The target is a DUF86 domain-containing protein from Schaalia cardiffensis.

Target sequence: MTRESVSVEELIAALNELKAQVEWIVERGHGAFVASTSEAGVLQLAASHAVIRLQAIIEDFPEGFTQNNSDLPFPLVRGMRNRMAHGYHEIDPQILWRTAERDLPDLIESLLHHLDSSQ

Starting nanobody, numbered sequentially: EVQLVESGGGLVQPGGSLRLSCTASGMGFTIIGMGWYRQAPGNQRELAATIFLGVITAYADSVKGRFTISRDKNTVYLQMNSLKPEDTAVYYCHLVAISSGGRLRQYWGQGTQVTVSS

Modelled complex:
Amino acid sequence: MTRESVSVEELIAALNELKAQVEWIVERGHGAFVASTSEAGVLQLAASHAVIRLQAIIEDFPEGFTQNNSDLPFPLVRGMRNRMAHGYHEIDPQILWRTAERDLPDLIESLLHHLDSSQ
Amino acid sequence: EVQLVESGGGLVQPGGSLRLSCTASGMGFTIIGMGWYRQAPGNQRELAATIFLGVITAYADSVKGRFTISRDKNTVYLQMNSLKPEDTAVYYCHLVAISSGGRLRQYWGQGTQVTVSS
Repeated sequence: MTRESVSVEELIAALNELKAQVEWIVERGHGAFVASTSEAGVLQLAASHAVIRLQAIIEDFPEGFTQNNSDLPFPLVRGMRNRMAHGYHEIDPQILWRTAERDLPDLIESLLHHLDSSQ
Repeated sequence: EVQLVESGGGLVQPGGSLRLSCTASGMGFTIIGMGWYRQAPGNQRELAATIFLGVITAYADSVKGRFTISRDKNTVYLQMNSLKPEDTAVYYCHLVAISSGGRLRQYWGQGTQVTVSS
């Protein structure tokens, strides 16, 4: 498949896959996530990557869809498209845990809801 | 009902520094993005700096290396160093949040004037 367009069905599938991955990370527990262990390091990298992946999924939303959902922050996300920082390895694990445990799932669910409403 | 309380603007000489802050308050919201847009007279509002999901920062090219955005809980800070006359603008706190009911919404502060002049 080329990257010229992504169907709504493909976006929904990507969001559900990401949701499951984030849920798995969170299921390991706060203690495992913030510890000074190799396991914590891997969990933190996975959570960081999940944030990056979500931003990429949002950037694939079709322009017609984004215009029909004027409440979505797509101008903000598109403004960040070429400005994403690399080097998330220095992020405070406590901040990253809250992102994975609450902010990411909440945003994923809100995006899924918007995609359902457009159909 | 989310409220944004901004502070920190003012008049400063070129080369000076200012620190803006903005606190989001209310019940039942999840912060997705917080940051600052700016608008000079006669121009469109443009992104200055933002922090997404508490972990990804983005800056306008014109402010990279001089401005630093950070977030502590519901408060976002913009440290502005080495200020130039072209940084003169009204700076608006910008919040993207999920409100009660699960809907993404944008919120804007009232704006604070930053003036860089000798």

Every structure and outcome here is computed from predicted complexes, not measured.

When introduced into this binder, I31F/Y59W has no clear effect on predicted binding. The binder's Ile31 in CDR1 and Tyr59 in CDR2 only graze the target's Asp103 and Arg83, and neither replacement finds a lasting contact. The extra aromatic bulk seems to go unused. The starting design remains the template, the design on which the next round builds.

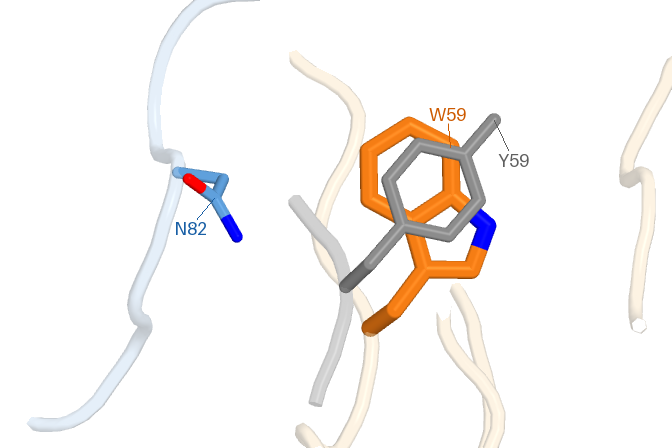
Y59W beside the target's Asn82, with the old side chain gray, the new one orange and target residues blue. Here and below, any dashes link polar atoms that lie close in one sampled model; the description keeps to bonds found in a majority of the models.

Introducing G33T/G102V raises the binder's predicted affinity. In CDR1, Thr33 reaches the target's Leu76, where glycine had no stable contact. In CDR3, Val102 keeps the backbone hydrogen bond to the target's Ser110 and adds packing against His113. Either new side chain could account for the gain, and both enter the template.

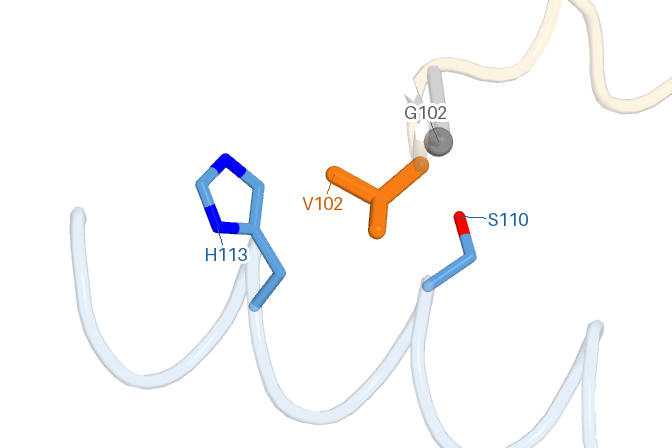
G102V with the target's Ser110 and His113.

Variant G54E is predicted to be affinity-enhancing. Gly54 in CDR2 makes no consistent contact, whereas glutamate rests against the target's Ile95, presumably through its nonpolar stem. Other contacts disappear, including that of the binder's Thr33 with the target's Leu76, so the new packing may be only part of the explanation. Glu54 is carried forward.

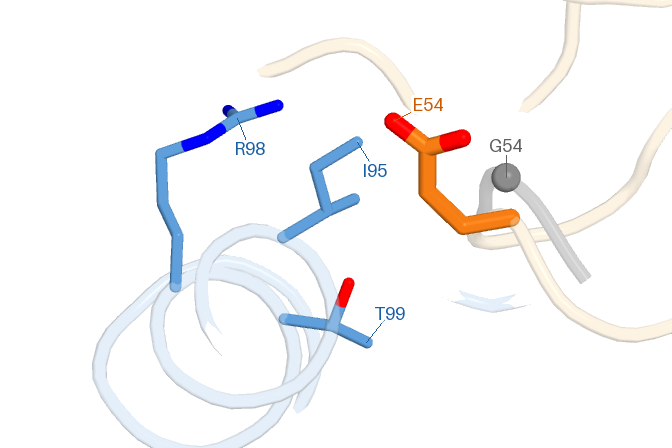
G54E with the target's Ile95, Arg98 and Thr99.

L53Q/Q106L leaves the binder's modelled hold on the target far looser, with no reliable placement. In the template, Leu53 of CDR2 lies against the target's Val51, Asp103, Leu104 and Leu107, while Gln106 of CDR3 meets the target's Pro73. A polar amide probably suits that largely hydrophobic patch poorly, although Q106L may share the blame. Neither edit is kept.

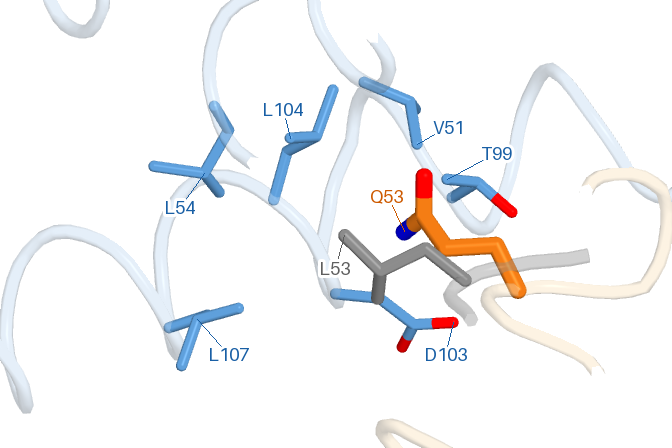
L53Q laid onto the template's pose, near the target's Val51, Asp103, Leu104 and Leu107.

In the next round, the L104W variant is predicted to perform worse than the template. The binder's Leu104 in CDR3 contacts the target's Pro73 and Leu107. Tryptophan trades Pro73 for Leu72, Phe74 and Leu111 and hydrogen-bonds to Ser110. Elsewhere, the binder's Leu53 loses the target's Asp103, and the binder's Glu54 sits near that same negative charge. The ring may fit only at a cost to the rest of the interface. The template stays.

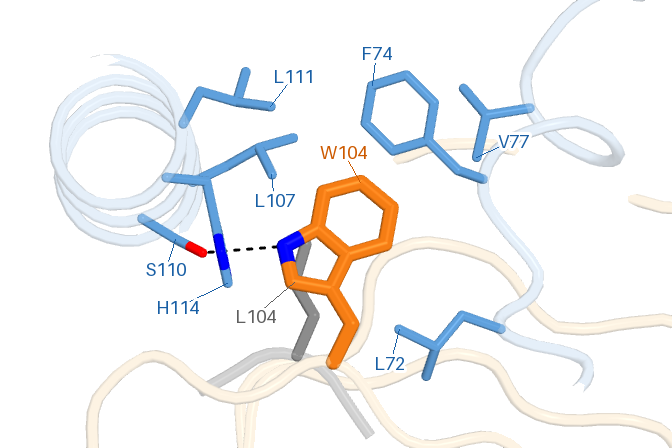
L104W with the target's Leu72, Phe74, Leu107, Ser110 and Leu111.

Once I98E is made, the binder is expected to grip far more loosely than the template. Ile98 in CDR3 lies against the target's Asp106 and Ser110, and with glutamate no dependable complex emerges. Putting a carboxylate beside an aspartate plausibly replaces packing with repulsion. Ile98 is retained.

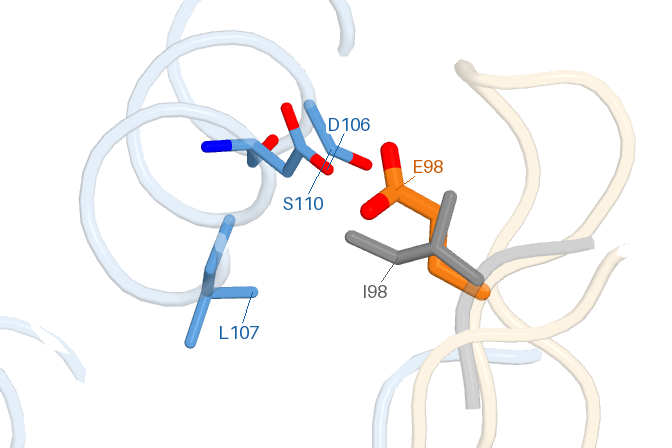
I98E with the target's Asp106, Leu107 and Ser110.

When introduced together, H94V/R103Y severely impair predicted binding. At the base of CDR3, valine touches the target's Leu76 just as histidine did. Further along, Arg103 forms a salt bridge with the target's Asp71, while uncharged tyrosine merely brushes Gln67, Ser110, His113 and His114. The lost charge pair is the likelier cause, though neither edit is tested alone. Both are dropped.

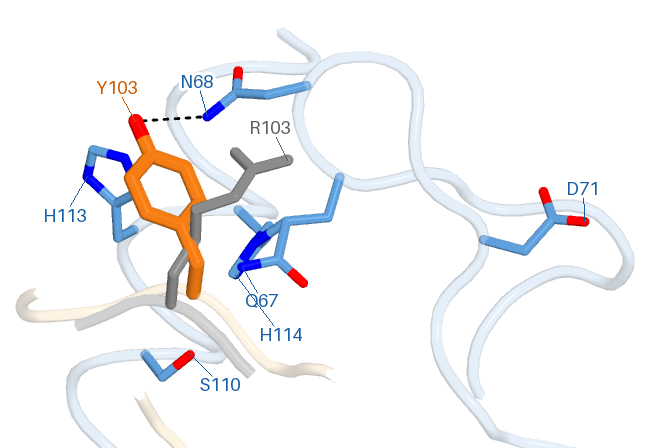
R103Y with the target's Gln67, Asp71, Ser110, His113 and His114.

Introducing F52I/L104K sharply lowers predicted affinity, and the binder has no convincing placement. Phe52 in CDR2 spans the target's Val51, Gln55, Ile58, Met80 and Leu107, a surface that isoleucine probably cannot cover. Lysine, meanwhile, brings a charge to where the binder's Leu104 meets the target's nonpolar Pro73 and Leu107. Either could be costly, and the template is unchanged.

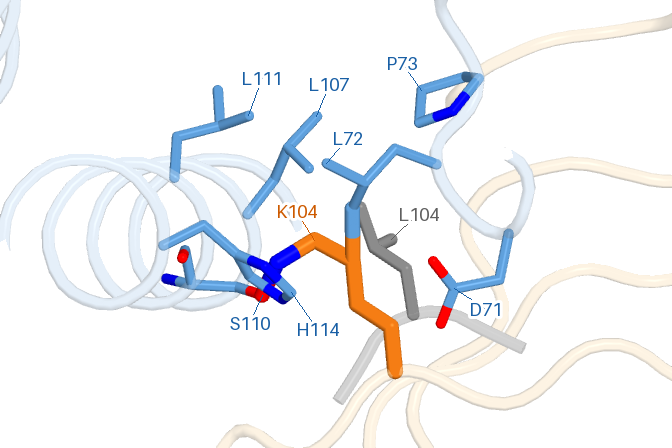
L104K with the target's Asp71, Leu72, Pro73 and Leu107.

Variant I56L is predicted to be affinity-preserving. Both side chains at this CDR2 position contact the target's Val51, Ile52 and Gln55, with leucine exchanging Met80 for Met84. The site apparently tolerates different branching in a hydrophobic residue of the same size. With no clear gain, Ile56 stays.

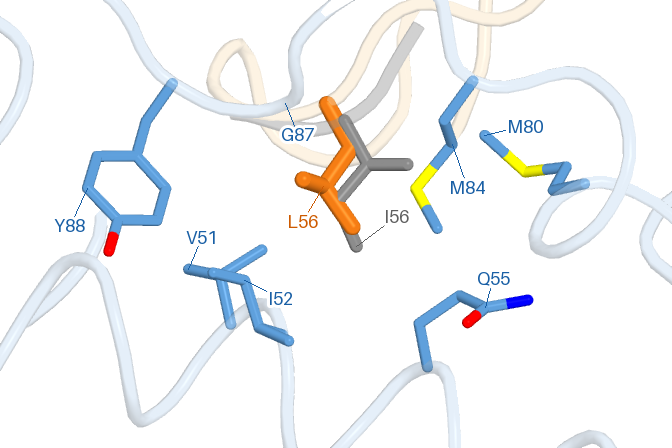
I56L with the target's Val51, Ile52, Gln55, Met80 and Met84.

T50S/F52Y leaves the modelled hold looser than the template's. In CDR2, position 50 only skims the target's Met80, whether threonine or serine. Tyr52 keeps the target's Val51, Met80 and Leu107 but loses Gln55 and Ile58. Its hydroxyl may prevent the ring from seating fully, though a contribution from T50S cannot be excluded. The pair is set aside.

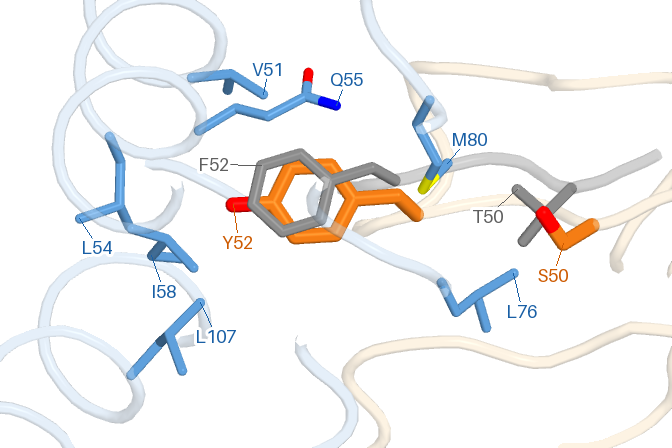
T50S/F52Y with the target's Val51, Gln55, Ile58, Met80 and Leu107.

The V55G variant is predicted to perform far worse than the template. Val55 in CDR2 sits against the target's Val51 and Ile91, and without it the binder finds no trustworthy position. Glycine removes that hydrophobic contact and may also make the loop more flexible. Val55 is kept.

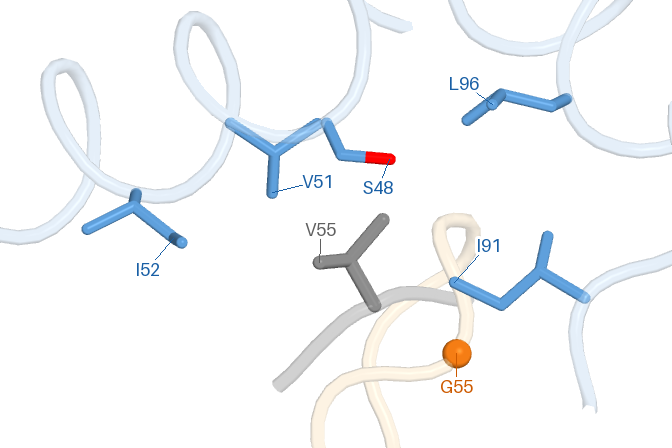
V55G laid onto the template's pose, near the target's Ser48, Val51 and Ile91.

Once F52W/V102S is made, the expected grip is much looser than the template's. The binder's Trp52 retains most of phenylalanine's partners but loses the target's Met80. Its Ser102 preserves the backbone hydrogen bond to the target's Ser110 while giving up His113. An oversized ring, the lost valine packing or both could be responsible. Neither edit goes forward.

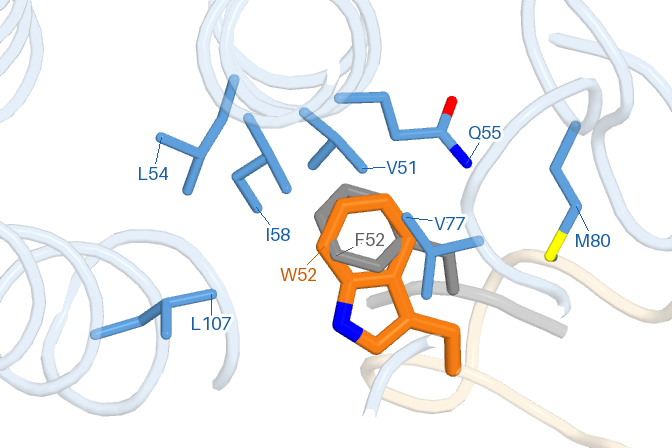
F52W with the target's Val51, Gln55, Ile58, Met80 and Leu107.

When introduced into the binder, V96A/L104W improves predicted binding. In CDR3, Ala96 still touches the target's Pro73, as valine did. Trp104 leaves leucine's partners, the target's Pro73 and Leu107, to lie among Phe65, Asn69, Asp71, Leu72, Phe74, Ser110, Leu111 and His114, with a hydrogen bond to Ser110. The binder's Phe29 and Thr30 also gain hydrogen bonds to the target's Arg102.

L104W alone fared worse on this same template, so V96A makes the difference when tryptophan is present. The smaller residue plausibly gives the ring room to settle, but alanine is untested by itself. The pair joins the template.

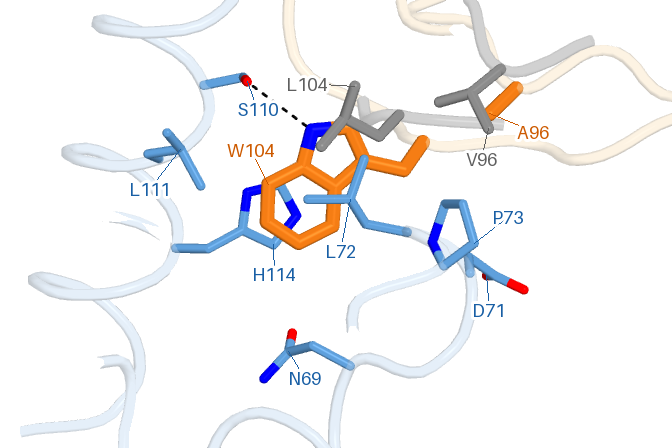
V96A/L104W with the target's Asn69, Leu72, Pro73, Ser110, Leu111 and His114.

Introducing F52D/V102I greatly lowers predicted affinity, and the binder docks differently. Its Asp52 abandons phenylalanine's hydrophobic patch for a salt bridge with the target's Arg78 and a hydrogen bond to Asn82. Its Ile102 leaves the target's Ser110 and His113 and forms a backbone hydrogen bond to the target's Arg102. These bonds belong to a different pose and do not appear to repay the lost packing. The template stands.

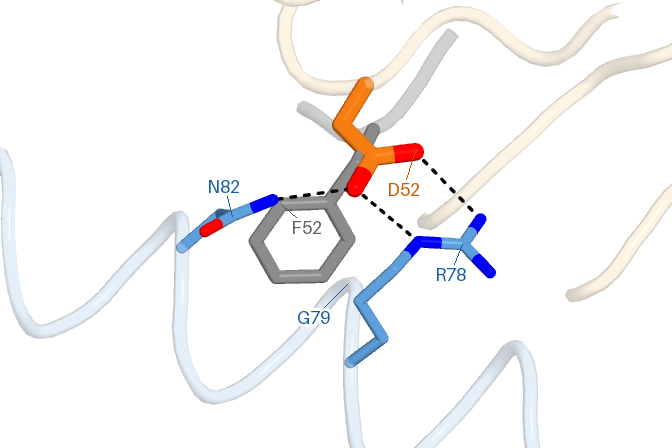
F52D, with the template laid onto the new pose, near the target's Arg78, Gly79 and Asn82.

Variant R105D is predicted to be affinity-lowering. Arginine and aspartate at this CDR3 position both make only glancing contact with the target's Asp71, so the contacts explain little. Reversing the charge near an acidic residue may turn attraction into repulsion, even without close packing. Arg105 remains.

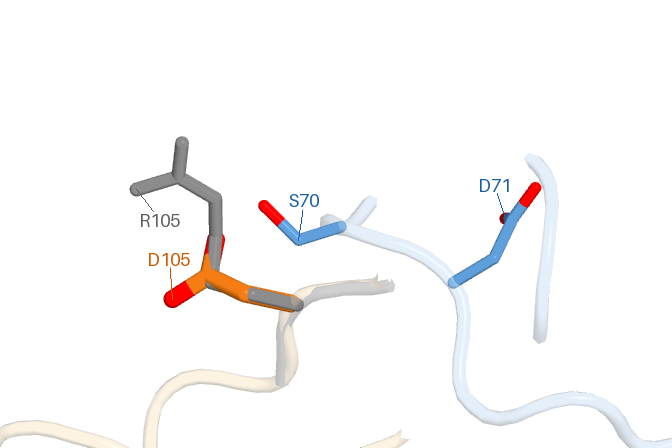
R105D with the target's Ser70 and Asp71.

T30V/L53P leaves the modelled hold far looser, with no credible bound pose. Thr30 in CDR1 hydrogen-bonds to the target's Arg102 and Asp106, and valine has its shape without its hydroxyl. Proline at the binder's position 53 would cover less of the target's Val51, Leu104 and Leu107 than leucine does and could distort CDR2. The two effects cannot be separated, and both edits are discarded.

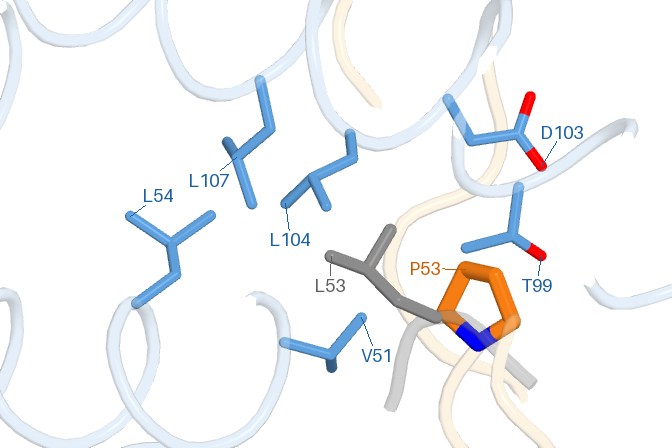
L53P laid onto the template's pose, near the target's Val51, Asp103, Leu104 and Leu107.

The best design overall carries G33T/G54E/V96A/G102V/L104W and is predicted to bind far better than the starting nanobody, with a confidently modelled interface.

Final sequence: EVQLVESGGGLVQPGGSLRLSCTASGMGFTIITMGWYRQAPGNQRELAATIFLEVITAYADSVKGRFTISRDKNTVYLQMNSLKPEDTAVYYCHLAAISSGVRWRQYWGQGTQVTVSS

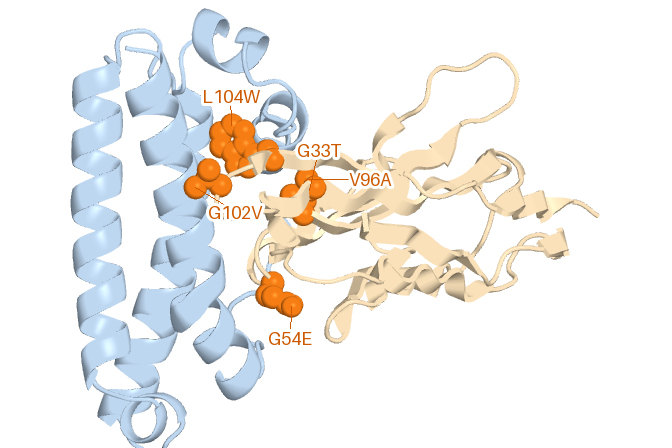
The final complex, with the target pale blue, the binder pale orange and the side chains that differ from the start as orange spheres.

For this target, the predictions favor a hydrophobic CDR2 over the helical surface around the target's Val51, Met80 and Leu107. That means Phe52, Leu53 and Val55 in the binder, isoleucine or leucine at 56, and Glu54 reaching the target's Ile95. Every variant replacing the binder's Phe52 or Leu53 fares worse, although each also carries another edit.

In CDR3, they favor Trp104 paired with the small Ala96, placing the ring near the target's Leu72, Phe74 and Leu111. Ile98 and Val102 of the binder supply nonpolar packing around the target's Ser110, and its Arg103 and Arg105 are best left positive near the target's Asp71. In CDR1, the preferred design has Thr30 bonding to the target's Arg102 and Asp106, and Thr33 against Leu76.

The predictions argue against acidic residues at binder positions 98 and 105, glycine at 55, and Trp104 while Val96 remains. More tentatively, they discourage polar or charged side chains in place of the binder's Phe52 and Leu53.